Designing a nanobody against a CdiI immunity protein domain

A loop rich in serines and aromatic rings lies beside helices studded with carboxylates. A binder for this site has to cover nonpolar surface while finding partners for the charges and backbone groups it takes out of water. The target is a CdiI immunity protein domain-containing protein from Actinomycetes, possibly just one domain of it, and the binder is a 123-residue nanobody. All structures and binding effects here are predicted, and none is measured.

Target sequence: MTADPRAELLAVFDDLRALLSQPDNDFSWSSWFGADDALAEVDEISAAIRAARTAADLPKFEIRSLFVPTGPVQEVSLSSGWGARFLTLADRCDAALEATS

Starting nanobody: QVQLQESGGGLVQAGGSLRLSCAASERTSSIQAVGWFRQAPGREREFLAQINYVLNRAYYAESVKDRTTISRDNAKNTVYLEMNNLNADDTGIYFCAAKLIPEGPGEPAPIYWGQGTQVTVSS

Co-folded model of the target and the binder:
């Protein structure tokens, strides 16, 4: 059990950032133009997670929008060959968000 | 097919500001994101900012986020880039690009680039 859901969300986003930073990702199927675009979005959301003082302050809509089925992370993961890692990240993300409610 | 036309480039004094426009040829709502990029002489094209139409959110490259704003005017089918406190390193060709919603399952999201507009910062 995660004692601090915010810390777990940040860990998920750190792992996501590492995957999106890999040089051979294919962004053609996503809304992103490339890695720098994707990382700008991930980093903005990570900053909002760090700034949250309570569960109500978490950017839950933005987080869910990233990990939704057919969302931009899943699209990149499938076209770039790390779909299994996406599924693990999404499960961790969902669990952390559920722990905040 | 979407055509993009940048305008607003030219000569700007150091410390000044720019406002670029990216006008789309059609009113169509197939666009899901618009981005601004630049290319300085001898360098690779650099991402500056993106506005996501689905989320209605703007995202910025860290190097410029403190002085840059991307915005859209749906009535004019135009996206703007504003950048303040310009310096010589901001000189380059500025491009906009649009990512469209894929036309069908299993198809990539189409991308269209503008021709670019030159911005030159002098001291």
């Amino acid at each position: 059990m995660t004692a601090d859901p915010r810390a777990e969300l940040l860990a998920v986003f750190d792992d996501l950032r590492a995957l999106l930073s890999q040089p051979d990702n294919d962004f053609s199927w996503s809304s992103w133009f490339g890695a720098d675009d994707a990382l700008a979005e991930v980093d903005e959301i990570s900053a909002a997670i760090r700034a949250a003082r309570t569960a109500a302050d978490l950017p839950k809509f933005e987080i869910r929008s990233l990990f939704v089925p057919t969302g931009p992370v899943q699209e990149v993961s499938l076209s770039s060959g790390w779909g299994a890692r996406f599924l693990t990240l999404a499960d961790r993300c969902d669990a952390a968000l559920e722990a905040t409610s | 097919q979407v055509q993009l036309q940048e305008s607003g480039g030219g000569l700007v004094q150091a410390g000044g500001s720019l406002r670029l426009s990216c006008a789309a040829s059609e009113r169509t709502s197939s666009i899901q994101a618009v981005g601004w990029f630049r290319q300085a002489p001898g360098r690779e094209r650099e991402f500056l900012a993106q506005i996501n139409y689905v989320l209605n959110r703007a995202y910025y490259a860290e190097s410029v986020k403190d002085r840059t704003t991307i915005s859209r005017d749906n009535a004019k089918n135009t996206v703007y880039l504003e950048m303040n406190n310009l310096n010589a390193d901001d000189t380059g060709i500025y491009f906009c690009a649009a990512k469209l919603i894929p036309e069908g399952p299993g198809e990539p999201a189409p991308i269209y680039w503008g021709q670019g507009t030159q911005v030159t910062v002098s001291s």

Numbering is sequential along each chain, not by an antibody scheme. At the start, binder residues Ala33, Phe37, Gln50, Ala97, Lys99 and Ile111 gather around target Phe33 in the loop. Binder Phe47 and Tyr59 rest against the acidic helix that follows it.

The first candidate combines p.Tyr59Phe in CDR2 with p.Ala97Tyr in CDR3, and is a large predicted loss for binding. Tyr59 lies against target Ala40, Glu41 and Glu44, and Ala97 against target Phe33. The altered binder cannot be placed reliably. A tyrosine at 97 may crowd the target's ring, but that cannot be separated from losing the hydroxyl at 59.

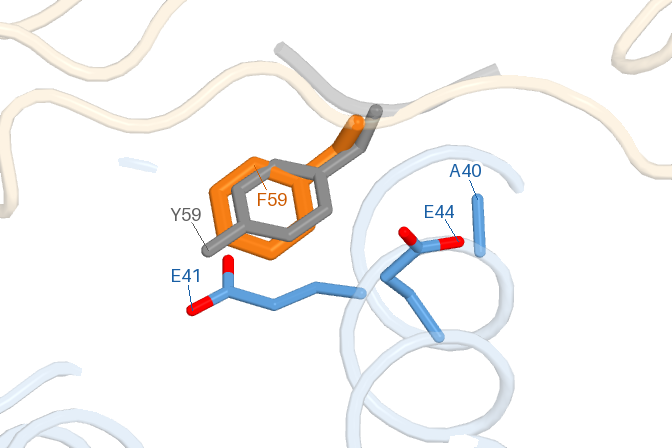
The change p.Tyr59Phe, with the old side chain gray, the new one orange, and target Ala40, Glu41 and Glu44 blue. Throughout, dashed lines are the polar contacts of just the one model drawn; the text goes by what most predictions agree on, which may be fewer bonds.

With p.Gly35Ile in CDR1, the binder is expected to bind much less avidly. Gly35 only grazes target Phe33, and with isoleucine no dependable arrangement of the complex emerges. Glycine has no side chain, so it probably leaves space that the target's ring needs.

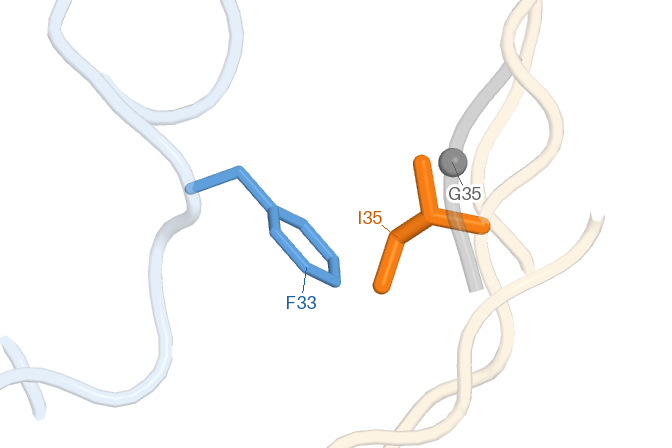
The change p.Gly35Ile beside target Phe33.

Under p.Tyr59Asp and p.Lys99Arg, predicted binding is far worse. Lys99 in CDR3 hydrogen-bonds to the backbone of target Phe27, Ser30 and Trp32 while leaning on Phe33. The new contacts are uncertain. Arginine may disturb that fit, and aspartate replaces a ring with a negative charge near target Glu41 and Glu44, so either change could be responsible.

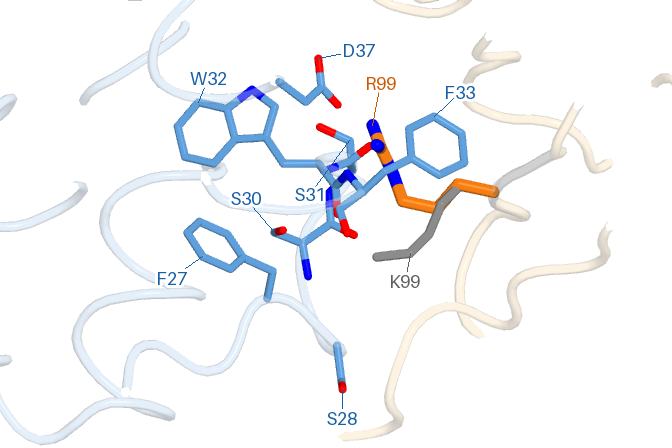
The change p.Lys99Arg, laid onto the earlier design's pose, with target Phe27, Ser30, Trp32 and Phe33.

Once p.Tyr59His and p.Ala109Tyr are introduced, the nanobody becomes a much tighter binder in the prediction. His59 stays against target Ala40 and Glu41, leaves Glu44, and hydrogen-bonds to both the side chain and backbone of Asp37. Its compact ring carries nitrogens well suited to such polar partners. In CDR3, Tyr109 keeps alanine's backbone bond to target Ser28 and adds contact with Trp29, Ser30 and Ser31.

Elsewhere, binder Gln50 gains a bond to the backbone of target Ser31, and binder Arg57 moves its salt bridge from target Glu62 to Glu41 and bonds to Ser65. Binder Ala33 and Leu55 ease away from target Phe33 and Phe61, respectively. Neither change can claim the gain alone, and both enter the running best.

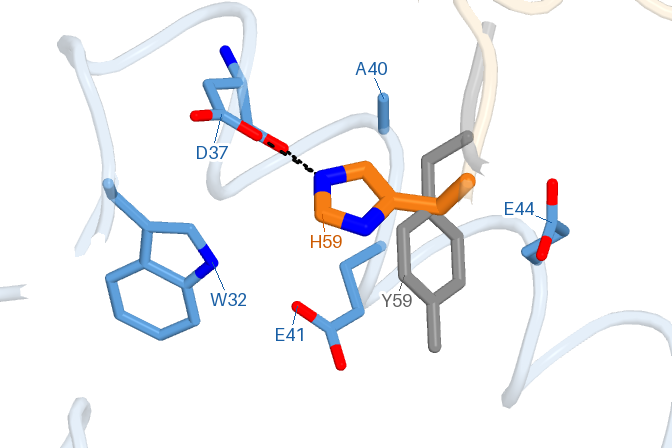
The change p.Tyr59His with target Asp37, Ala40, Glu41 and Glu44.

For the binder carrying p.Ala33Asn in CDR1 and p.Pro108Ala in CDR3, the computed association is disfavored relative to the running best. Where alanine made only glancing contact, Asn33 bonds to the backbone of target Ser31. However, binder Gln50 loses its own bond there, and Arg57 loses its bond to target Ser65. Ala108 meets target Ser28 and Trp29 as proline did, but may leave CDR3 more flexible. A new hydrogen bond need not be a net gain.

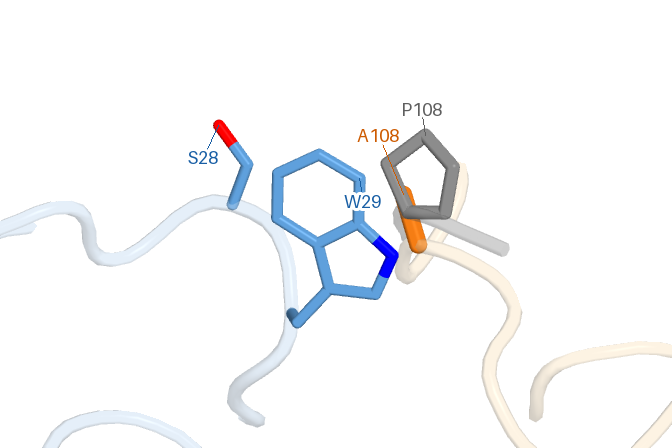
The change p.Pro108Ala with target Ser28 and Trp29.

The pair p.His59Tyr and p.Tyr109Lys is a predicted loss for binding. Tyr59 regains target Glu44 but gives up histidine's bonds to Asp37, and binder Arg57 returns to target Glu62. Lys109 keeps tyrosine's loop contacts and adds a salt bridge to target Glu75. The bridge plausibly fails to repay what is lost along the helix, although the changes are not tested separately.

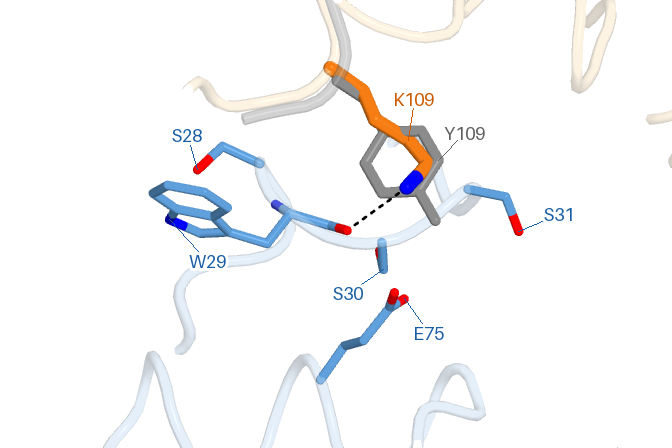
The change p.Tyr109Lys with target Ser28, Trp29, Ser30, Ser31 and Glu75.

With p.Gln32Gly in CDR1 and p.Tyr109Arg, the binder is expected to bind more avidly. Gly32 gives up glutamine's contact with target Ser31. Arg109 retains the backbone bond to target Ser28 and contact with Trp29 and Ser30, but not Ser31. Binder Ala33 settles back against target Phe33, while Pro108 leaves target Ser28. These mostly reduced contacts do not readily explain the gain. Both changes are carried forward.

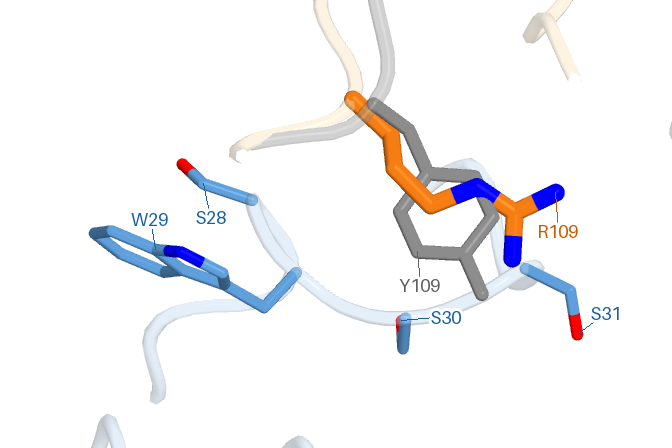
The change p.Tyr109Arg with target Ser28, Trp29, Ser30 and Ser31.

Under p.Gly35Phe and the CDR3 change p.Gly106Met, modelled binding is far worse. The glycines lightly brush target Phe33 and Trp29, respectively, and their bulky replacements leave the binder without a trustworthy placement. Crowding at 35 would agree with the isoleucine result, though methionine may contribute.

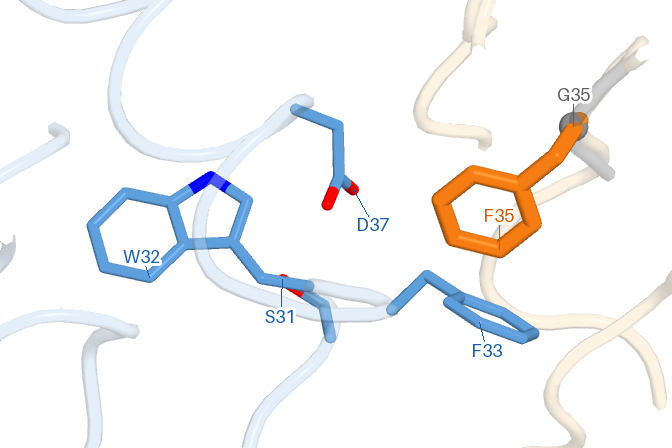
The change p.Gly35Phe with target Ser31, Trp32, Phe33 and Asp37.

Once p.Lys99Phe and p.Pro108Gln are introduced, the nanobody is predicted to become a much weaker binder. Phenylalanine's side chain cannot donate the hydrogen bonds that lysine offers the target backbone, and glutamine removes the rigid ring lying against target Trp29. With no reliable structure for this candidate, both explanations remain inferences.

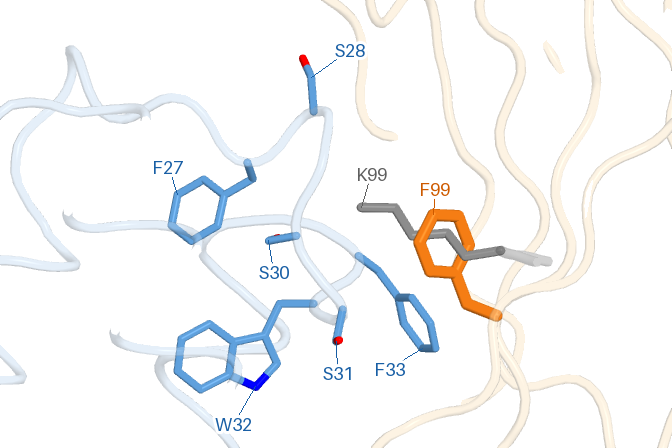
The change p.Lys99Phe with target Phe27, Ser30, Trp32 and Phe33.

For the binder carrying p.Lys99Arg alone, the predicted association is strongly disfavored relative to the running best. Arginine keeps lysine's partners and even adds a bond to the backbone of target Ser28, so the contacts do not explain the result. Perhaps the loop's carbonyls fit a compact ammonium group better than a broad, flat guanidinium. Conserving charge is evidently not enough.

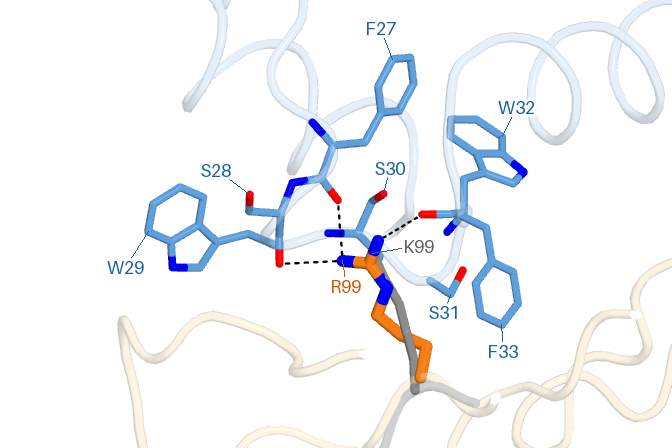
The change p.Lys99Arg with the target loop from Phe27 to Phe33.

On its own, p.Ala33Asn is a predicted gain for binding. Asn33 keeps alanine's contact with target Phe33 and extends to Ser31, while binder Lys99 and Arg109 stop resting against target Ser31 and Ser30, respectively. A small amide may suit this partly polar edge, and it joins the running best. The earlier loss with asparagine could reflect its partner p.Pro108Ala, but binder positions 32 and 109 also differed then.

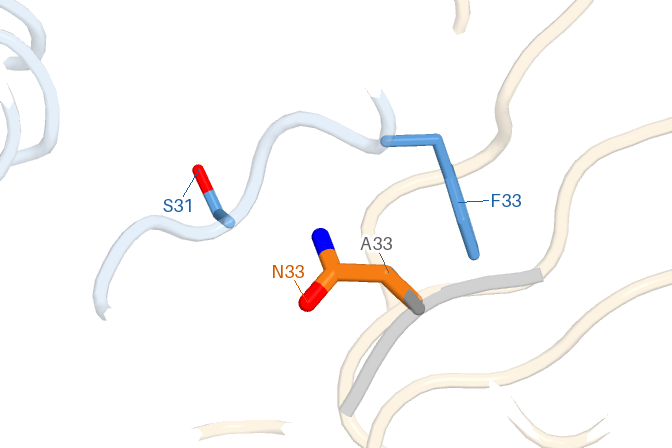
The change p.Ala33Asn with target Ser31 and Phe33.

With p.Lys99Tyr, the binder is expected to hold the target far less avidly. Lysine's bonds to the backbone of target Phe27, Ser30 and Trp32 give way to a complex too uncertain to interpret. A stiff, neutral phenol probably cannot reach into the loop as a flexible chain tipped with an amine does.

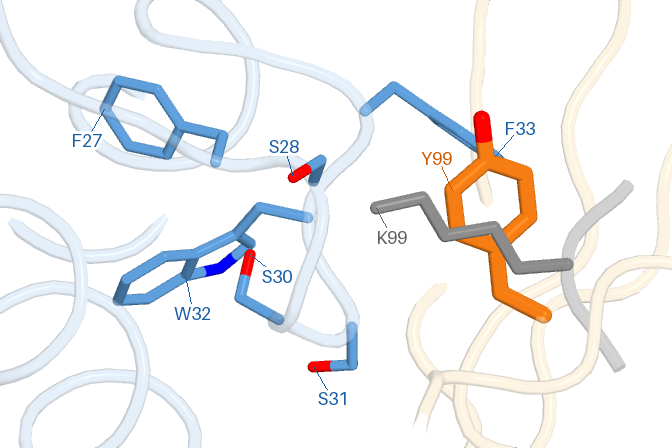
The change p.Lys99Tyr with target Phe27, Ser30, Trp32 and Phe33.

Under p.Arg109Tyr, computed binding is far worse. Tyrosine preserves the bond to target Ser28 and the contact with Trp29, and adds Ser30 and Ser31. Binder Lys99 and Pro108 gain contacts too, so the loss is not explained by what touches what. Arginine's charge may help near an acidic target. Although tyrosine was part of an earlier gain, this single change shows that arginine is preferred in the present setting.

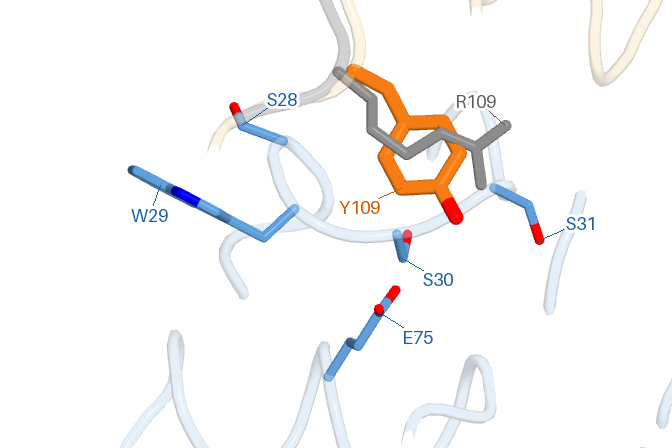
The change p.Arg109Tyr with target Ser28, Trp29, Ser30, Ser31 and Glu75.

Once p.Gly35Arg and p.Gly106Thr are introduced, the modelled nanobody becomes a much weaker binder. In the running best, Gly35 skims target Phe33 and the backbone of Gly106 now hydrogen-bonds to target Trp29. The candidate finds no convincing position on the target. Lack of room at 35 again fits, and threonine might also bend CDR3 away from that bond.

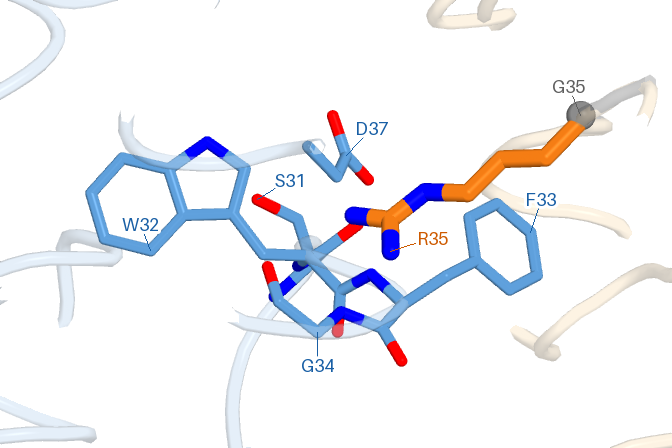
The change p.Gly35Arg, laid onto the earlier design's pose, with target Ser31, Trp32, Phe33, Gly34 and Asp37.

For the binder carrying p.Leu55Tyr in CDR2 and p.Arg109Ile, association is predicted to be disfavored relative to the running best. Leu55 scarcely reaches target Ser65, whereas tyrosine lies against both Phe61 and Ser65. Ile109 keeps the contacts with target Ser28 and Trp29, but binder Gly106 loses its bond to that tryptophan. This loss or the missing charge may matter, and the effect of Tyr55 alone is unknown.

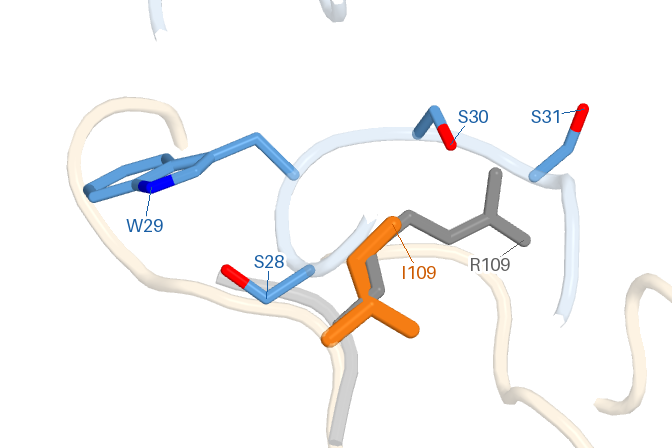
The change p.Arg109Ile with target Ser28, Trp29, Ser30 and Ser31.

The combination of p.Val34Pro in CDR1 and p.Ala98Gly in CDR3 is a large predicted loss for binding. Both positions have only marginal contact with target Phe33, before and after. Yet binder Asn33 loses its hold on target Ser31 and Phe33, while Lys99 gains side-on contact with target Trp32. Proline removes a backbone hydrogen-bond donor and glycine adds flexibility, so the pair may unsettle the structure that positions its neighbors.

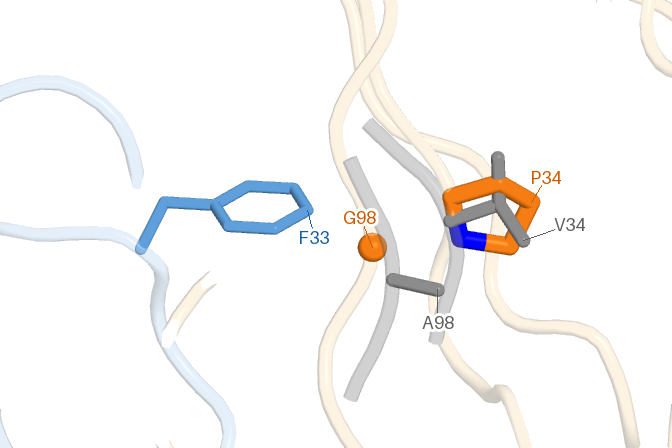
The changes p.Val34Pro and p.Ala98Gly beside target Phe33.

The best design overall carries p.Gln32Gly, p.Ala33Asn, p.Tyr59His and p.Ala109Arg. It is predicted to bind far better than the start, and its interface is modelled with confidence.

Final nanobody: QVQLQESGGGLVQAGGSLRLSCAASERTSSIGNVGWFRQAPGREREFLAQINYVLNRAHYAESVKDRTTISRDNAKNTVYLEMNNLNADDTGIYFCAAKLIPEGPGEPRPIYWGQGTQVTVSS

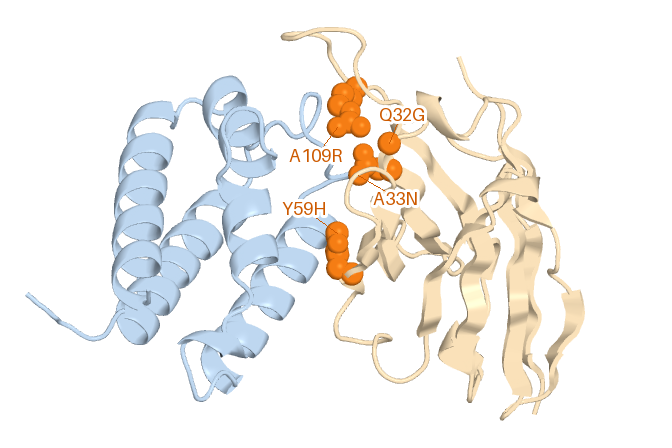
The final complex, with the target pale blue, the binder pale orange and the side chains that differ from the start as orange spheres.

The predictions favor a binder that cradles target Phe33 with Asn33, Phe37, Gln50, Ala97 and Ile111, and leaves room with Gly35. They favor lysine at binder position 99 for bonding to the target loop's backbone. At 109 they favor arginine, whose backbone pairs with target Ser28 while binder Gly106 and Pro108 hold target Trp29. Along the acidic helix, the favored design has Phe47 for cover, with Gln50 and His59 hydrogen-bonding to target Asp37, though His59, like Gly32, is never tested alone.

The predictions argue against bulk at binder position 35, arginine or aromatic rings at 99, and the paired backbone changes at 34 and 98. At this site they appear to reward side chains of the proper size and bonding geometry more than added contact.